# Mutating a nanobody against a Zhengella mangrovi peptidase

Target, the peptidase S24/S26A/S26B/S26C domain-containing protein of Zhengella mangrovi: MFPAIEDGSLIYYSRHLPPDVMVNQRAVVQLADGRVFVKIIRPGSRPGFWTLQSVNAQYADILDVVVEWAAPIDWIKPRG

Starting nanobody, numbered sequentially along the chain: EVQLVESGGGLVQAGGSLRLSCVASGITISSNSLAWYRQPPGNERDWVATIFKGELFYADSVKGRFTVSRDNAKNTLYLQMNSLEPEDTATYYCWDSSHRIWGQGTLVTVSS

The predicted pose of the binder on its target:
């Protein structure tokens, strides 16, 4: 089980799955360049590419990226 | 050269069954993430089912009706489709995420 940090909260995950399984769900995702995010996975403009959405409308979507793996969130430990 | 070839599509009445095949060459299916997608006429390609490390995942719309299996000796992925509905009409595609390749697709038409 691995934590990630999002807005000071710890996000625990344990499985690396293909992104298609996680479509329309918030997940921990790794991009081809190694960066790791917590985002909602949406289909991209074409098959095999993904759009990563933030729930915060202030941030733009990350469009049409290759996702190396997506992880379901096991649980969240809120900050503070 | 990595290639996926789907077959088994056709015309079937509602409530019927079909079994689709996806024959792979240039890769070993037991070591890859493979999926079925479908594209209804005039619509986007939708995820149907995935096999990953021997674990099976299904879209909610097909759970209980569709079953994925594989035959490693034949390097073939199968989709058994039961209790077919007109809404299942689509071109069905096999997808290999590791090599990011699609097959050519096989058309399934479900008539009422």
């Amino acid at each position: 089980m691995f934590p990630a940090i999002e807005d000071g909260s710890l996000i625990y995950y344990s499985r690396h799955l293909p992104p298609d399984v996680m479509v329309n769900q918030r997940a921990v995702v790794q991009l081809a360049d190694g960066r790791v995010f917590v985002k909602i996975i949406r289909p991209g403009s074409r098959p095999g590419f993904w759009t990563l959405q933030s729930v915060n409308a202030q941030y733009a979507d990350i469009l049409d990226v290759v996702v190396e793996w997506a992880a379901p969130i096991d649980w969240i430990k809120p900050r503070g | 050269e990595v290639q996926l070839v789907e077959s088994g599509g056709g015309l079937v009445q509602a409530g019927g069954s079909l079994r689709l095949s996806c024959v792979a060459s240039g890769i070993t299916i037991s070591s890859n993430s493979l999926a079925w997608y479908r594209q209804p006429p005039g619509n986007e390609r939708d995820w149907v089912a995935t096999i990953f490390k021997g674990e099976l995942f299904y879209a909610d719309s097909v759970k209980g009706r569709f079953t994925v299996s594989r035959d490693n000796a034949k390097n073939t992925l199968y989709l058994q489709m039961n209790s077919l509905e007109p809404e299942d009409t689509a071109t069905y595609y096999c997808w290999d995420s590791s090599h990011r390749i699609w097959g050519q697709g096989t058309l399934v038409t479900v008539s009422s």

Every structure and binding outcome here was computed rather than measured.

## 1. N32H + E55Q

The N32H + E55Q mutant's predicted grip on the target was tighter than the starting design's, making it the template for subsequent mutations. Neither side chain at CDR1 position 32 made steady contact. In CDR2, E55 had formed a salt bridge with target R15, whereas neutral Q55 only grazed target H16. The pose shifted: binder Y37 moved its packing from target D20 to P47, binder T50 moved from V21 to P18, and binder F52 reached W69. The new fit may explain the gain, but neither mutation was isolated.

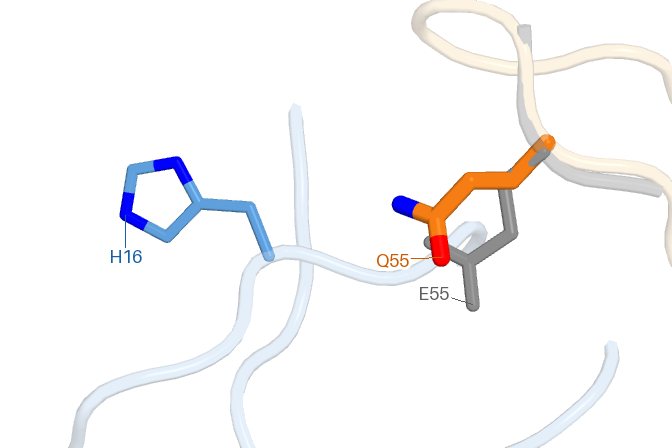
E55Q near target H16, with the old binder laid onto the new pose (old side chain gray, new orange, target residues blue). The close-ups each come from a single predicted structure, whose polar contacts are dashed; only those that persist from model to model count as bonds in the text.

## 2. F52R + F57L

F52R + F57L was predicted to destabilize the complex greatly, and the template stayed. In CDR2, F52 had packed against target H16, L17, P18 and W69, and F57 against L17, P18 and V21. The mutant had no reliable pose. A flexible, charged arginine and a smaller leucine probably covered this largely nonpolar patch less well than flat rings.

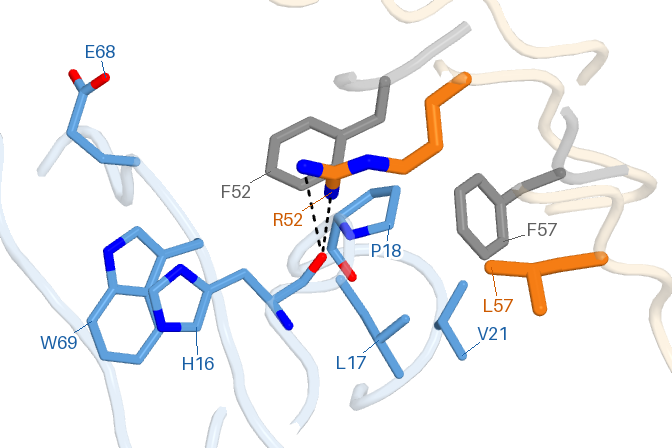
F52R + F57L with target H16, L17, P18, V21 and W69.

## 3. T50V + K53L

T50V + K53L was expected to leave the binder less able to bind, and was dropped. In CDR2, V50 kept threonine's contact with target P18 and added D20. Binder W47 gained a hydrogen bond to the D20 backbone, while binder Y37 left target P47. Leucine could not reproduce K53's hydrogen bond to target H16, a loss that may have outweighed the added contacts.

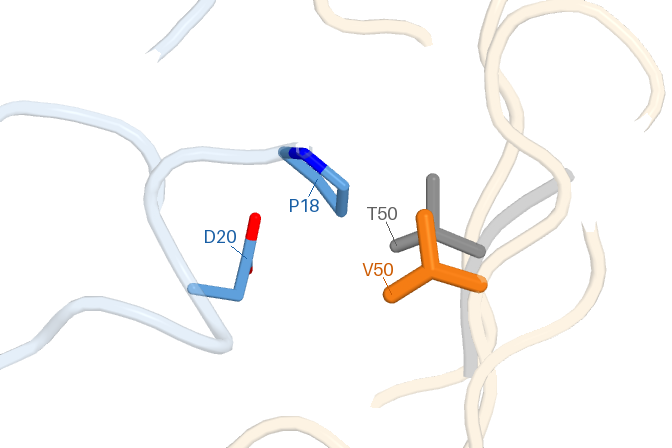
T50V beside target P18 and D20.

## 4. F52Q + W95T + R100T

For F52Q + W95T + R100T, the computed verdict was much weaker binding than the template's, with no dependable pose. Besides losing F52's ring, the mutant shortened two CDR3 residues: W95, which had lain against target G48 and F49, and R100, against F49 and V66. Smaller polar side chains probably left both regions poorly covered.

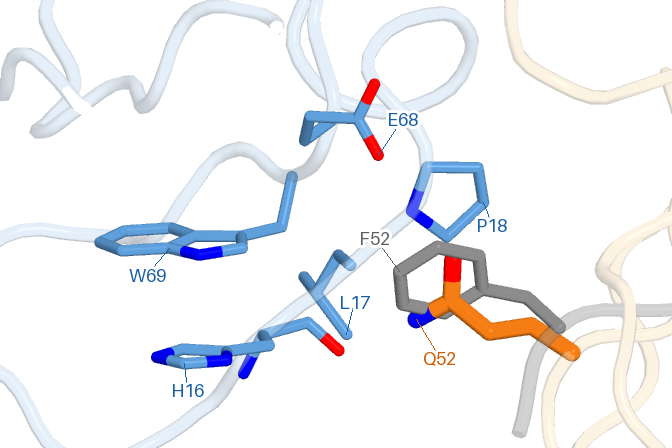
F52Q laid onto the template's pose, near target H16, L17, P18 and W69.

## 5. F57A + R100E

The predicted affinity of F57A + R100E sank far below the template's, and no convincing pose emerged. Alanine removed the ring that had covered target L17, P18 and V21. Glutamate shortened the side chain that had met target F49 and V66 and reversed its charge. Either change could have been responsible.

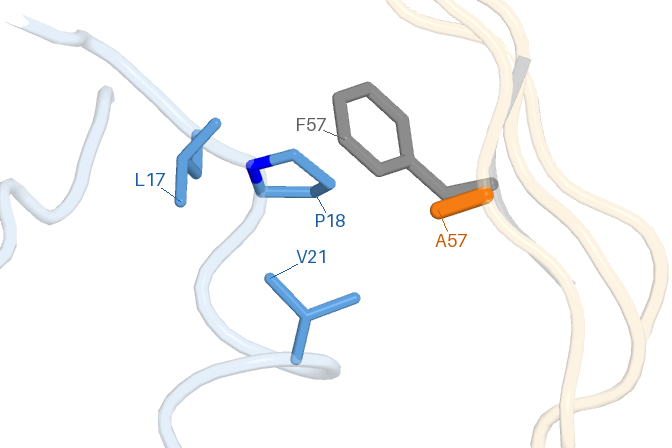
F57A laid onto the template's pose, beside target L17, P18 and V21.

## 6. S97T + R100Y

Set against the template, S97T + R100Y was inferior in modelled binding and could not be placed confidently. In CDR3, S97 had only brushed target V66, while R100 had packed against F49 and V66. Tyrosine can suit such nonpolar neighbours, but perhaps lacked arginine's flexibility or charge; threonine's extra methyl could also have mattered.

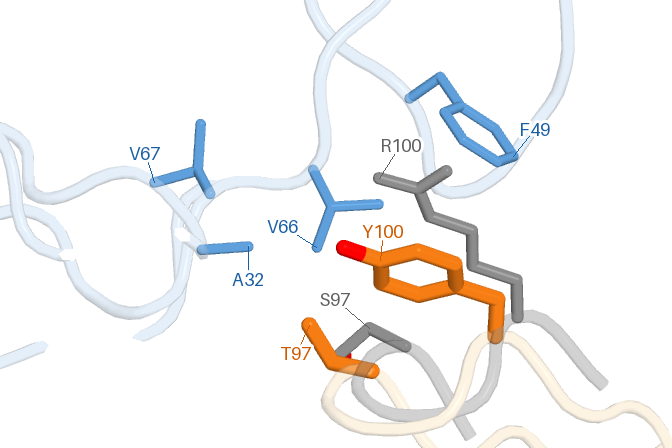
S97T + R100Y with target A32, F49, V66 and V67.

## 7. I29L + Q55E

The I29L + Q55E mutant's predicted grip was about as tight as before, so the template was retained. CDR1 position 29 made no steady contact with either side chain. E55 exchanged glutamine's faint touch on target H16 for the salt bridge with R15, while binder R100 lost target F49. Restoring a charge pair evidently did not guarantee a net gain.

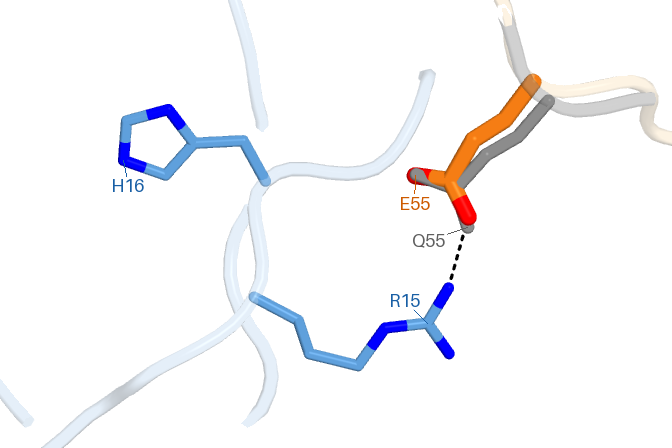
Q55E near target R15 and H16.

## 8. T50W + K53T + S97W

T50W + K53T + S97W destabilized the modelled complex severely, leaving no trustworthy pose. Tryptophans replaced small residues that had packed on target P18 (T50) and skimmed V66 (S97), possibly crowding the interface. Threonine at 53 may also have been too short to keep lysine's hydrogen bond to target H16.

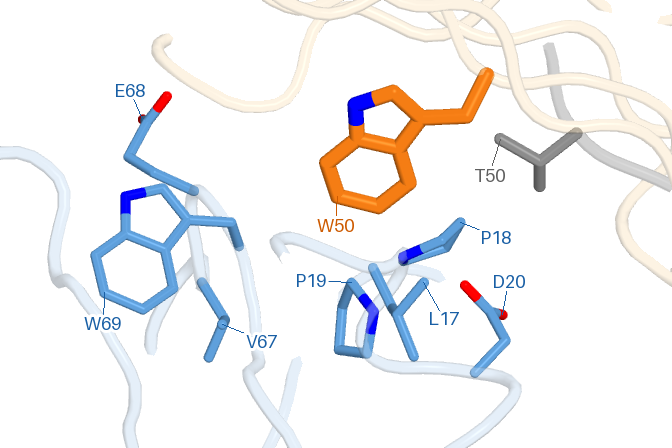
T50W among target L17, P18, D20 and W69.

## 9. K53R + Q55E

K53R + Q55E was predicted to leave the binder better able to bind, and became the template. R53 preserved the hydrogen bond to target H16, and E55 again traded a glancing contact with H16 for the salt bridge to target R15. Since Q55E had brought no gain alongside I29L, arginine may have contributed through its broad hydrogen-bonding head, although it was never tested alone.

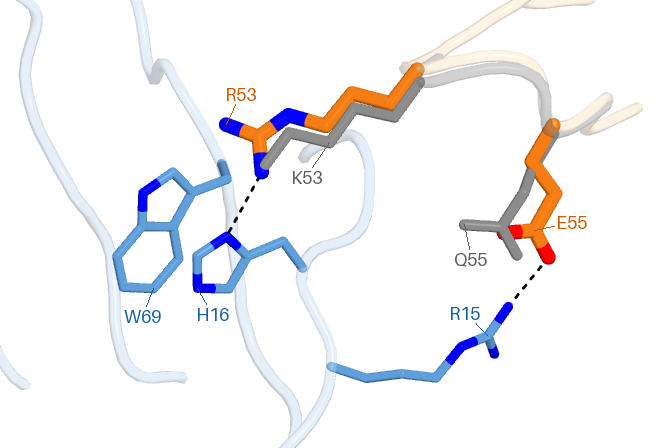
K53R + Q55E with target R15, H16 and W69.

## 10. F52I + W95Q

For F52I + W95Q, computed binding fell far short of the new template's, and the pose was unresolved. Isoleucine kept position 52 hydrophobic but lacked the flat face that had met target H16, L17, P18 and W69. Glutamine removed the broad ring resting on target G48 and F49. Both losses plausibly weakened the packing.

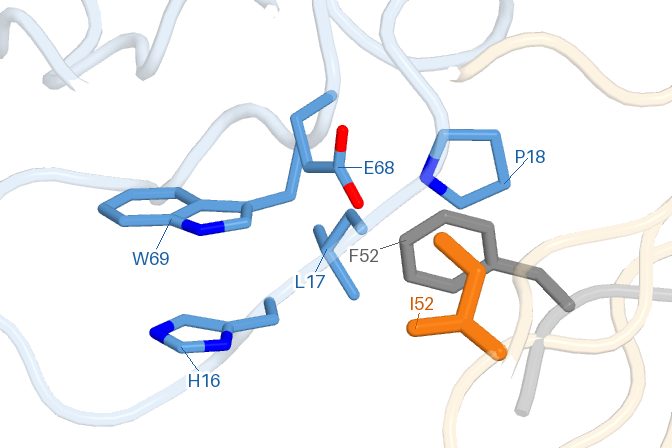
F52I beside target H16, L17, P18 and W69.

## 11. F57Y + R100D

The expected affinity of F57Y + R100D dropped well below the template's, without a credible pose. Tyrosine added a hydroxyl to the ring packed on target L17, P18 and V21. Short, acidic aspartate replaced the arginine that had reached target F49 and V66. That was the more drastic change, but the hydroxyl's effect could not be separated from it.

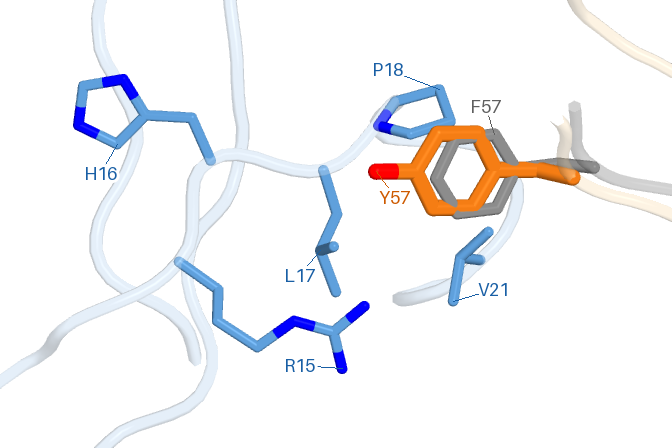
F57Y near target R15, L17, P18 and V21.

## 12. F52S + S98A

Compared with the template, F52S + S98A was far inferior in predicted binding. S52 kept none of phenylalanine's steady contacts with target H16, L17, P18 and W69. In CDR3, S98 had scarcely reached target E68, and A98 made no lasting contact. With so little lost at 98, the missing ring was the likelier cause.

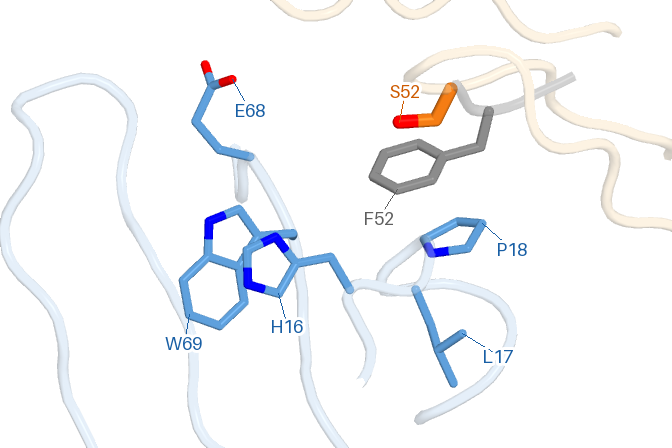
F52S with target H16, L17, P18 and W69.

## 13. T50L + F52L

The T50L + F52L mutant's modelled grip was much looser than the template's, and its placement was uncertain. T50 and F52 had both packed on target P18, with F52 extending to H16, L17 and W69. Two leucines offered ample nonpolar surface, suggesting that shape mattered as well as hydrophobicity.

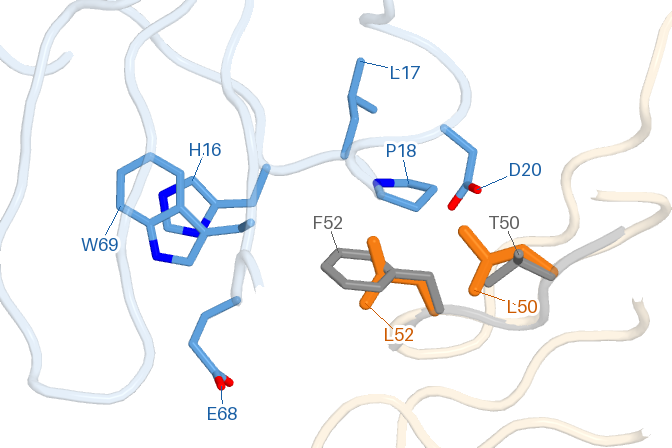
T50L + F52L laid onto the template's pose, near target H16, L17, P18 and W69.

## 14. T50I + S97Y + S98N

T50I + S97Y + S98N was predicted to stabilize the complex and became the template. I50 extended threonine's packing on target P18 to D20. Where S97 had grazed target V66, Y97 packed on P18 and D20 and hydrogen-bonded to D20, a job suited to a ring bearing a hydroxyl. N98 lost serine's slight contact with target E68.

Binder W47 gained a hydrogen bond to the target's D20 backbone, and binder R100 a salt bridge with E68. Binder Y37 released target P47, and binder W95 and R100 released F49. The unsuccessful T50V + K53L mutant had made similar contacts at 50 and 47, so Y97 may have been important, though no mutant isolated it.

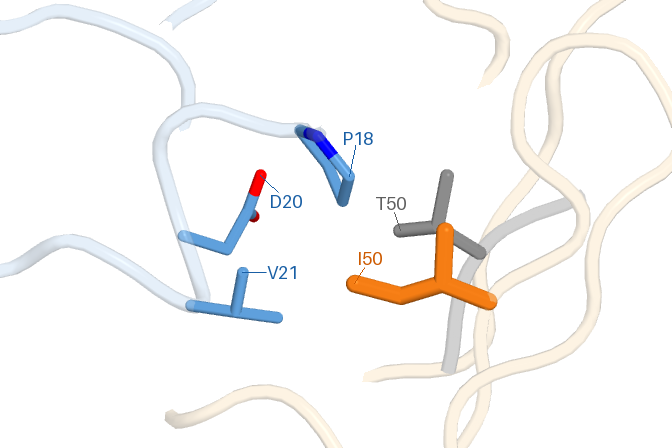
T50I beside target P18, D20 and V21.

## 15. F52Y + R53S

F52Y + R53S was expected to leave the binder far less able to bind, and was discarded. Y52 still packed on target H16, L17 and P18 but lost W69, and short S53 lost the hydrogen bond to H16. Binder W95 left target G48, while binder R100 swapped its E68 salt bridge for a hydrogen bond to the G48 backbone. These CDR2 changes apparently disturbed CDR3 as well.

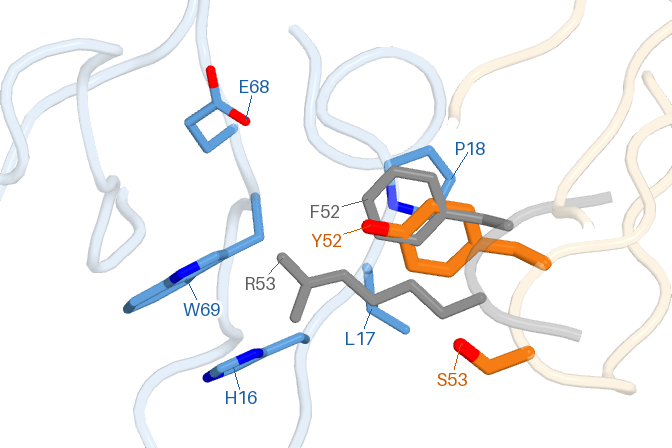
F52Y + R53S with target H16, L17, P18 and W69.

## 16. I50L + F52P

For I50L + F52P, predicted binding was sharply weakened relative to the template, with no reliable pose. Leucine moved the branch point of the side chain packed on target P18 and D20. Proline removed the aromatic contact with target H16, L17, P18 and W69, and may have distorted the CDR2 backbone.

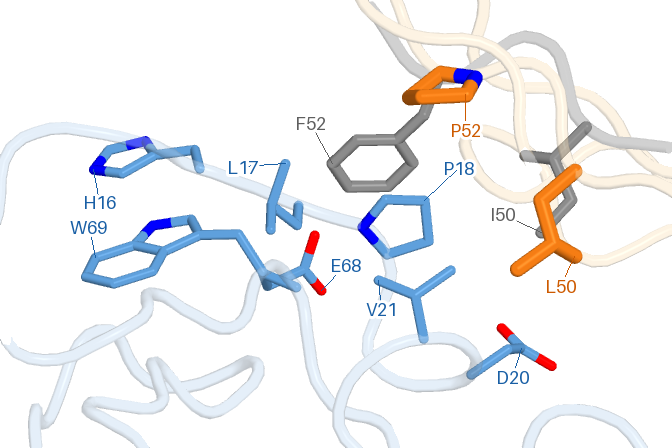
I50L + F52P near target H16, L17, P18, D20 and W69.

## 17. F52G + F57L

The computed affinity of F52G + F57L sank far below the template's, and no confident placement was found. Glycine left no side chain facing target H16, L17, P18 and W69, while leucine reduced the surface available to L17, P18 and V21. Losing both rings probably undid the packing there.

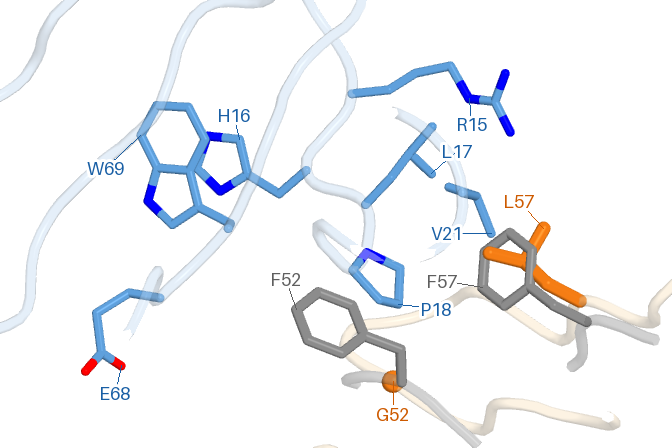
F52G + F57L with target H16, L17, P18, V21 and W69.

## The final design

Mutant 14 was the best overall, carrying N32H + T50I + K53R + S97Y + S98N, with position 55 back at glutamate. It was predicted to bind far better than the starting design, with moderate confidence in its interface.

Final sequence: EVQLVESGGGLVQAGGSLRLSCVASGITISSHSLAWYRQPPGNERDWVAIIFRGELFYADSVKGRFTVSRDNAKNTLYLQMNSLEPEDTATYYCWDYNHRIWGQGTLVTVSS

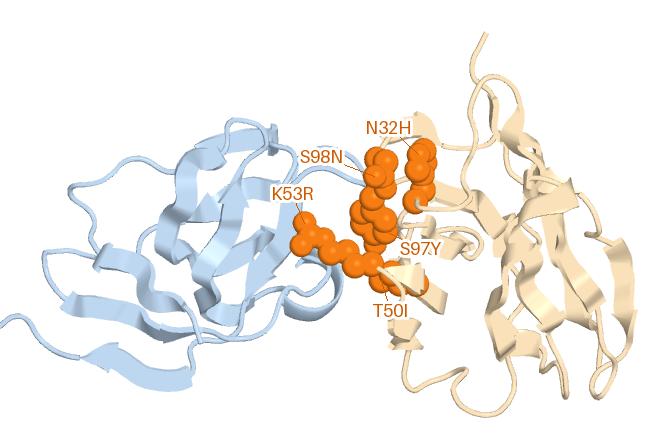
The final complex, with the target pale blue, the binder pale orange and side chains differing from the start as orange spheres.

## What this target wants

The predictions favored close packing on the target's loop and short helix from R15 to V21. Binder F52 and F57 supplied flat, nonpolar rings, with F52 also reaching target W69. Compact, beta-branched I50 and aromatic Y97 covered target P18 and D20. Polar partners surrounded this core: binder R53 for H16, E55 for R15, and Y37, W47 and Y97 for D20. The E55 salt bridge alone was not shown to help.

Nearby, the models favored broad W95 against target G48 and long, positive R100 against V66 and E68, with framework R45 and W102 on target P47. Binder H32 and N98 were carried forward without steady contacts to explain any benefit.

The predictions argued against replacing F52, even with tyrosine, and against replacing F57, W95 or R100. They also disfavored leucine or tryptophan at 50 and short or nonpolar residues at 53. Because mutations always came in groups, these preferences remained inferences about individual positions.